# Side-chain swaps in a minibinder against an NmrA-like protein

The target is an NmrA-like domain-containing protein from the Peronosporaceae, and the sequence used here may be one domain of it. Its site consists of an exposed β-strand edge and neighboring helices and loops rich in aromatic and aliphatic side chains.

Target sequence: MYRLLVATVAFSEDQSLELLGFAKKEVQDLLSQHDLPFVVFYTGLFAEFLPHFLGYHYDEGYMTVVGKGETAFSITSRTDVGRFVAHVLSTAPKSALEGAKLAFEAERLSPLQIRDLAETKLNKKIELRYVDLGENKKNFNTDFMAFLTTIFEEGRGVAGTEQEVADTAAKFVPDWNPAKYESFIG

Starting binder, 94 residues: DNLFVIIEFPGGEDLLIRIPDKYTIYVELDGKIIELSFKKNDKESAEESKKELKKFFKKKKKKIKKNNGDEKLLKIAESELKILLVIIDELQKH

The binder lays its first strand along the target's strand edge and rests its second helix against the adjoining surface. All structures and outcomes described here are computed, and none has been tested in the laboratory. Each variant is made from the incumbent, the best design so far, and compared with it.

## The first strand and the second helix

The F4L variant scores level with the starting design, which remains the incumbent. Binder Phe4, in the first strand, lies against target Leu31, Leu36 and Phe38 and forms backbone hydrogen bonds with Pro37 and Val39. Leucine keeps all of these except the Leu36 contact, although the binder shifts and its Lys22 leaves target Ser90. A smaller hydrophobic side chain apparently suffices here.

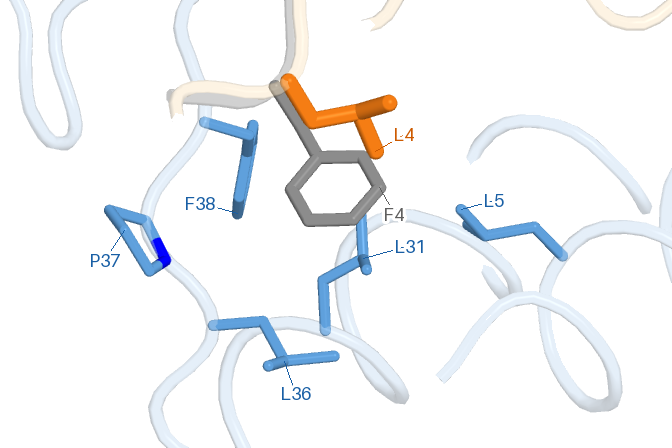
The F4L swap, with the old side chain in gray, the new one in orange and target residues, including Leu31, Leu36 and Phe38, in blue. Each close-up shows one of several predicted models, with close polar atoms joined by dashes; some don't hold up in repeat predictions, and the text doesn't count them.

With L3Q and S79Q together, predicted affinity falls steeply. In the incumbent, binder Leu3 sits among target Pro37, Phe38, Val39, Leu97 and Glu98, while binder Ser79, in the second helix, meets target Phe46 and Arg78. The variant cannot be placed reliably on the target, so its contacts are unknown. A polar amide may suit the largely nonpolar surroundings of Leu3 poorly, or be too large to replace Ser79.

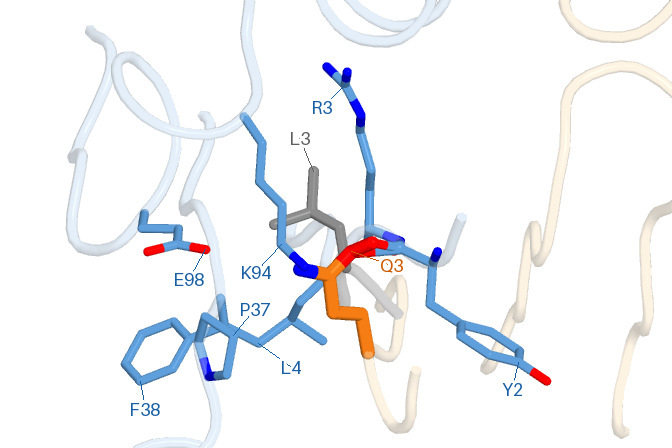
The L3Q swap near target Pro37, Phe38, Lys94 and Glu98.

A variant combining K22Q, K75V and S79W comes out far behind in the prediction. Binder Gln22, in a loop, loses target Ser90, and Val75 touches target Phe53 where the longer lysine reaches Phe49 and His52. Binder Trp79 retains the serine's partners, but nearby Lys72 loses target His52 and Met145, and binder Ile76 loses target Phe53. The bulky indole may disturb the seating of the helix, though its effect is not isolated.

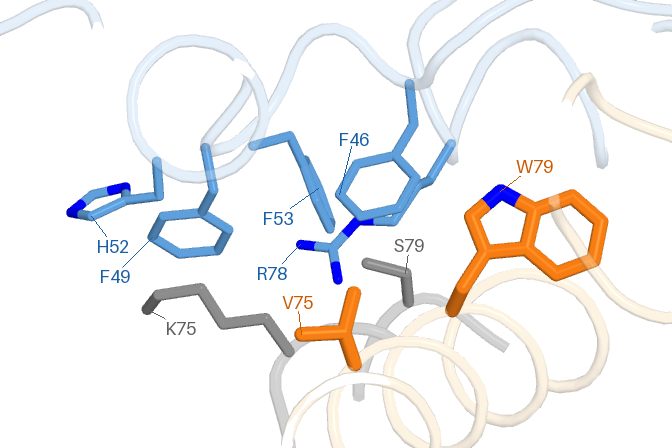
The S79W and K75V swaps with target Phe46, Phe49, His52, Phe53 and Arg78.

The swaps F9M, D14H and L73Y leave predicted affinity about the same and are not kept. At the end of the binder's first strand, Phe9 touches target Thr43, Phe46 and Val81, whereas methionine retains only Phe46. Binder His14, in the second strand, stays against target Lys24, and Tyr73 gives up the leucine's contact with target Phe11. The lost contacts seem dispensable, unless the swaps offset one another.

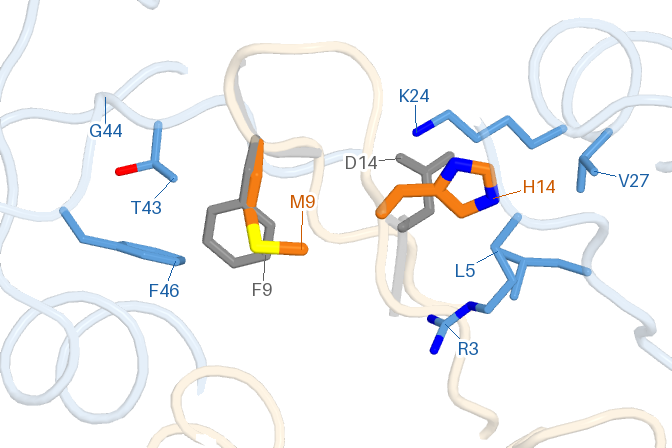
The D14H and F9M swaps with target Lys24, Val27, Thr43 and Phe46.

Pairing F9Y with I76F gives a variant that scores above the starting design and becomes the incumbent. Binder Tyr9 keeps target Phe46 but not Thr43 or Val81, and Phe76, like the isoleucine it replaces, lies against target Phe53 and Phe144. The binder shifts, bringing its Lys75 to target Phe53 and its Val86 to target Thr79, while its Lys72 leaves target His52 and Met145. An aromatic ring at position 76 plausibly fits the target's phenylalanines better, but either swap could supply the gain.

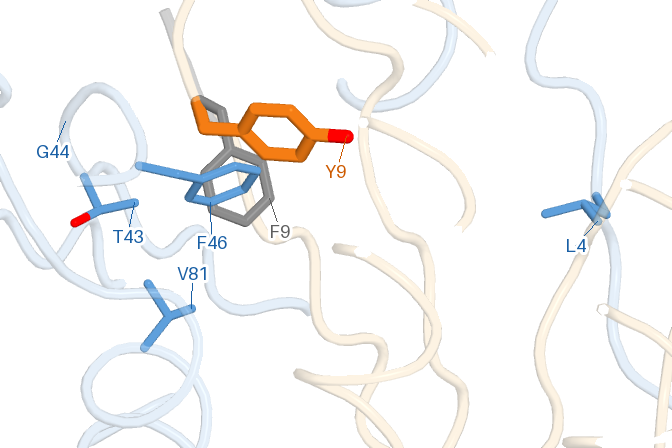
The F9Y swap beside target Thr43, Gly44, Phe46 and Val81.

## The rim of the interface

Adding I19R, I33V and K72D raises predicted affinity, and all three are carried forward. In the binder's second strand, Ile19 only grazes target Leu89, whereas arginine lies against it and hydrogen-bonds to its backbone. Binder Asp72 keeps the lysine's contacts with target Phe53 and Phe144 and adds a hydrogen bond to His52. Binder Val33, in the fourth strand, has no lasting contact, and the isoleucine it replaces merely brushes target Tyr2. Elsewhere, binder Phe76 reaches target Phe46, and binder Glu78 forms a salt bridge with target Arg78. The new polar bonds are a reasonable explanation, although no single swap can be credited.

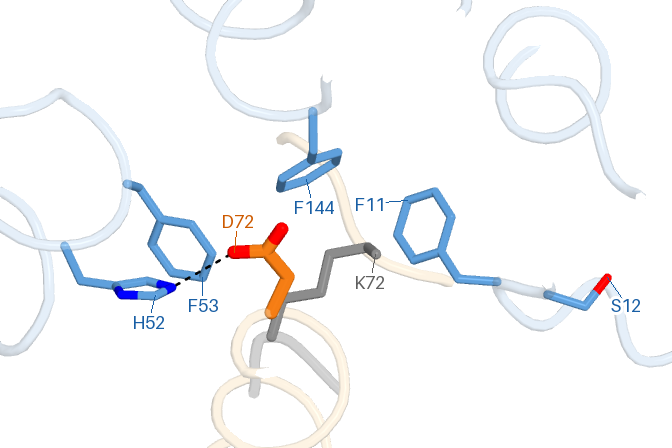
The K72D swap with target His52, Phe53 and Phe144.

H94Q makes no appreciable difference to the prediction, so the incumbent stands. Histidine and glutamine both touch target Ser90 from the binder's C-terminus, which suggests that this position has no particular need for a ring.

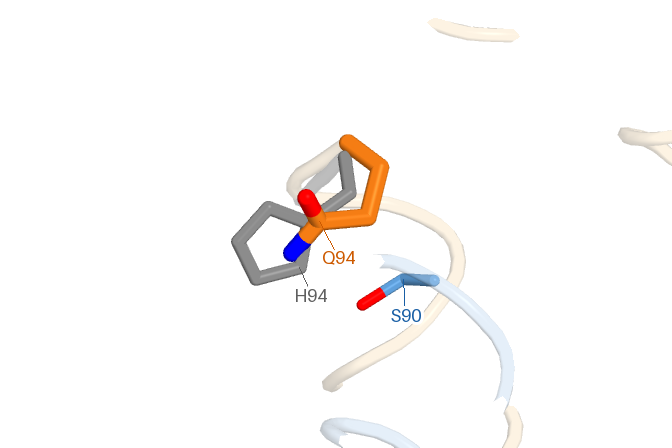
The H94Q swap next to target Ser90.

The variant with D1W and G12Q ties with the incumbent and is set aside. Binder Trp1 rests on target Lys94, which the aspartate hardly reaches. Binder Gln12 exchanges the glycine's backbone hydrogen bond to target Lys24 for contacts with Leu17, Leu20 and Phe144. The added contact brings no predicted benefit, perhaps because the lost bond offsets it.

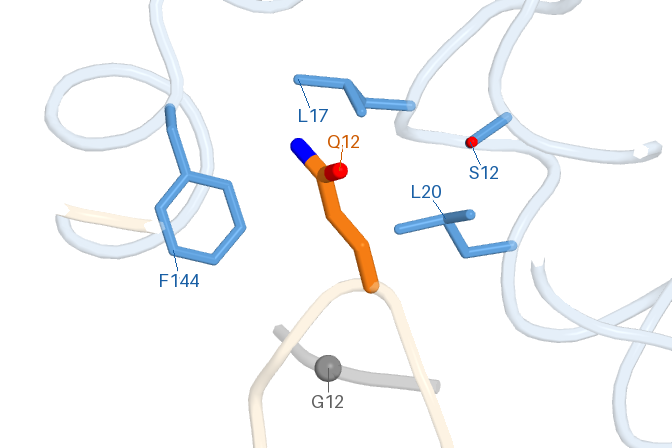
The G12Q swap among target Leu17, Leu20 and Phe144.

## The strand pairing and the helix face

E8P is expected to give a weaker binder. Binder Glu8 pairs through its backbone with target Phe41 and Thr43, and also hydrogen-bonds to Gln28. Proline still touches target Val40 and Tyr42 and adds Lys24, but makes none of those bonds. Because proline lacks an amide hydrogen and restricts the backbone, broken strand pairing is the likely cause.

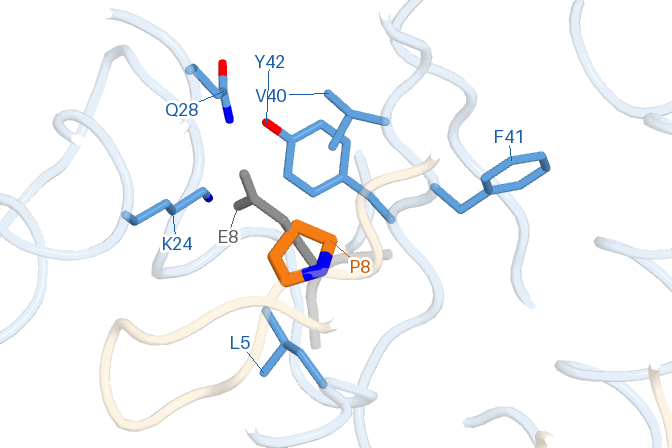
The E8P swap with target Lys24, Gln28, Val40, Phe41 and Tyr42.

D30K combined with I83F scores far below the incumbent. Binder Ile83 sits against target Phe46, Arg78 and Val81, and phenylalanine trades Phe46 for Gly82. The binder shifts, its Arg19 no longer lies against target Leu89, and its Asp72 leaves target Phe53 and Phe144. Binder Lys30, at a loop position previously without a steady partner, gains a salt bridge with target Glu13. Either the larger ring or the pull of this new bridge could be displacing the binder.

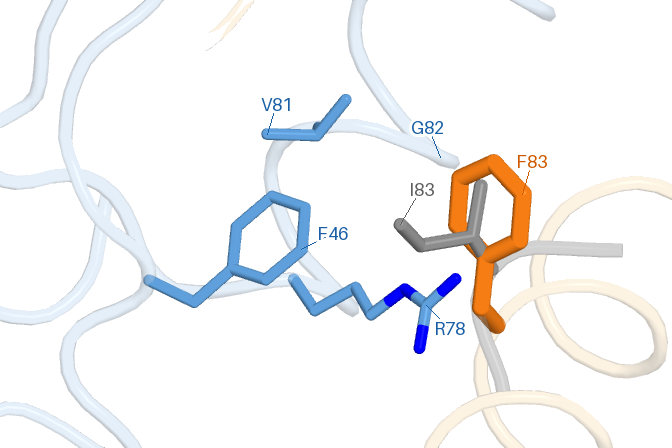
The I83F swap with target Phe46, Arg78, Val81 and Gly82.

Predicted affinity falls with I87W alone. Binder Ile87 meets Gly82 and Val85 on a target helix. Tryptophan instead contacts Val85, Ala86 and Leu89, and binder Leu91 loses its hold on target Ala86. Glycine and alanine let helices approach closely, so the indole is probably too large for this junction.

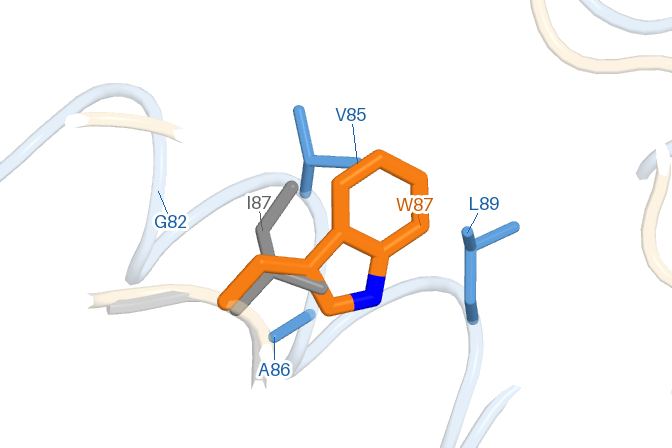
The I87W swap against target Gly82, Val85, Ala86 and Leu89.

The variant carrying Y9A, E71L and K82E comes out behind in the prediction. Binder Ala9 still touches target Phe46 but lacks both the ring and a backbone hydrogen bond that links Tyr9 with target Lys24. Binder Leu71 makes fuller contact with target His52 than the glutamate does, and Glu82 stays beside target Arg78 without forming a salt bridge. Reduced nonpolar surface at position 9 is a plausible cause, though the helix swaps may contribute.

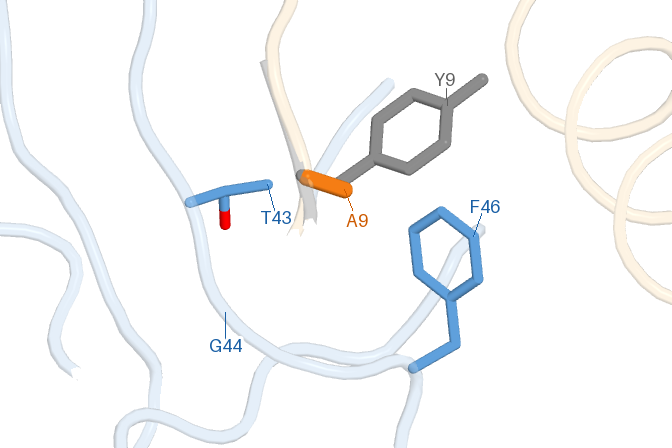
The Y9A swap beside target Thr43, Gly44 and Phe46.

## The binder's sheet

D14Q comes out ahead in the prediction and becomes the incumbent. Binder Asp14 forms a salt bridge with target Lys24, and glutamine keeps the contact without the charge pairing. Binder Tyr9 gains target Thr43, while binder Glu8 loses target Gln28 and Val40, and binder Glu78 loses its bridge to target Arg78. These contacts do not readily explain the gain. One possibility is that a neutral amide is less costly to shield from water than a carboxylate.

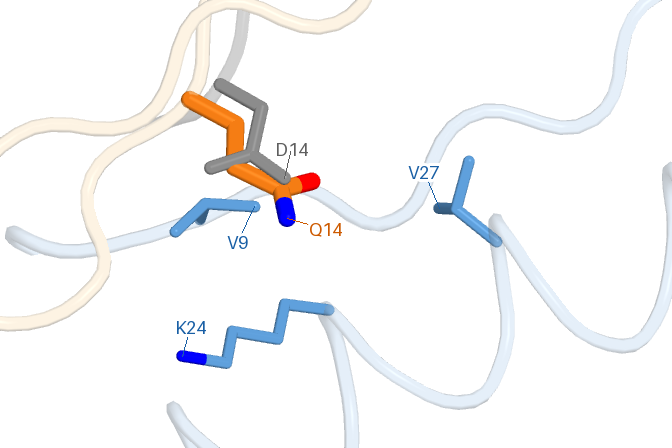
The D14Q swap near target Val9, Lys24 and Val27.

With L3Y and E28V, the design is expected to be a much weaker binder. Binder Tyr3 keeps target Pro37, Val39 and Leu97, but loses Phe38 and extends to Leu89 and Lys94. In the third strand, binder Val28 touches target Ala7 where the glutamate touches Leu4. Binder Leu16 and Arg19 also lose close contact with target Val6 and Leu89, respectively. Both replacements of Leu3 accompany large predicted losses, suggesting a pocket suited to leucine, although neither is tested alone.

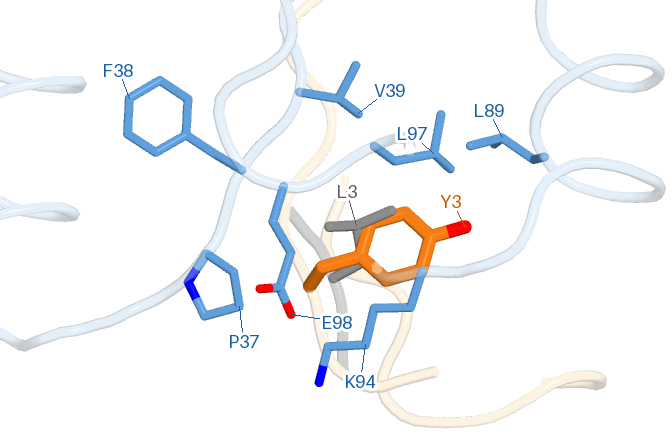
The L3Y swap among target Pro37, Phe38, Val39, Leu89, Lys94 and Leu97.

F4Y, S49V and K63R together score far below the incumbent. Binder Tyr4 keeps all the contacts and backbone bonds of the phenylalanine, and positions 49 and 63, in the first helix, have no stable target contact before or after. Binder Leu16 loses target Val6, which hardly accounts for so large a drop. The hydroxyl may be poorly accommodated near target Leu31 and Leu36, or the helix swaps may disturb the binder's own fold.

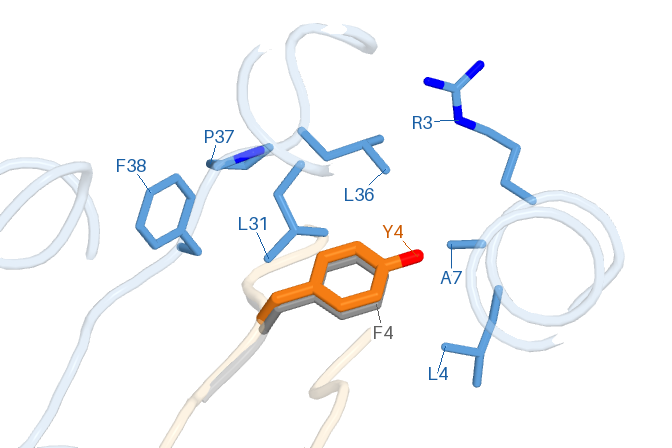
The F4Y swap with target Leu31, Leu36, Pro37 and Phe38.

## The whole interface

The best design carries F9Y, D14Q, I19R, I33V, K72D and I76F. It scores far above the starting design, and its interface is predicted with confidence.

Final binder: DNLFVIIEYPGGEQLLIRRPDKYTIYVELDGKVIELSFKKNDKESAEESKKELKKFFKKKKKKIKKNNGDEDLLKFAESELKILLVIIDELQKH

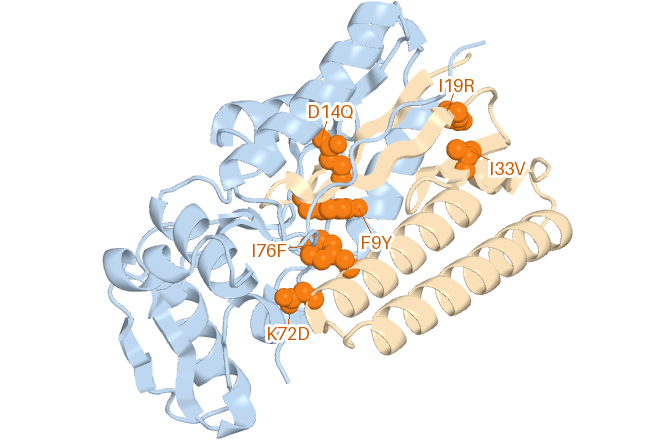
The final complex, with the target in pale blue, the binder in pale orange and the side chains that differ from the start as orange spheres.

The predictions favor a binder whose first strand pairs through positions 4, 6 and 8 with the target backbone from Pro37 to Thr43. Along that strand they favor leucine at 3, phenylalanine or leucine at 4, and a large side chain such as tyrosine at 9. On the second helix, the preferred design sets Phe76 against target Phe46, Phe53 and Phe144, with a small serine at 79 and isoleucines at 83 and 87 facing the target helix. Around this core, neutral glutamine is favored over aspartate at binder position 14, and binder Arg19 and Asp72 offer hydrogen bonds to target Leu89 and His52.

Single swaps argue against proline at binder position 8 and tryptophan at 87. Combined swaps suggest, less firmly, avoiding glutamine or tyrosine at 3, tyrosine at 4, alanine at 9 and added bulk at 79 or 83. The swaps tried at the binder's termini offer no predicted gain.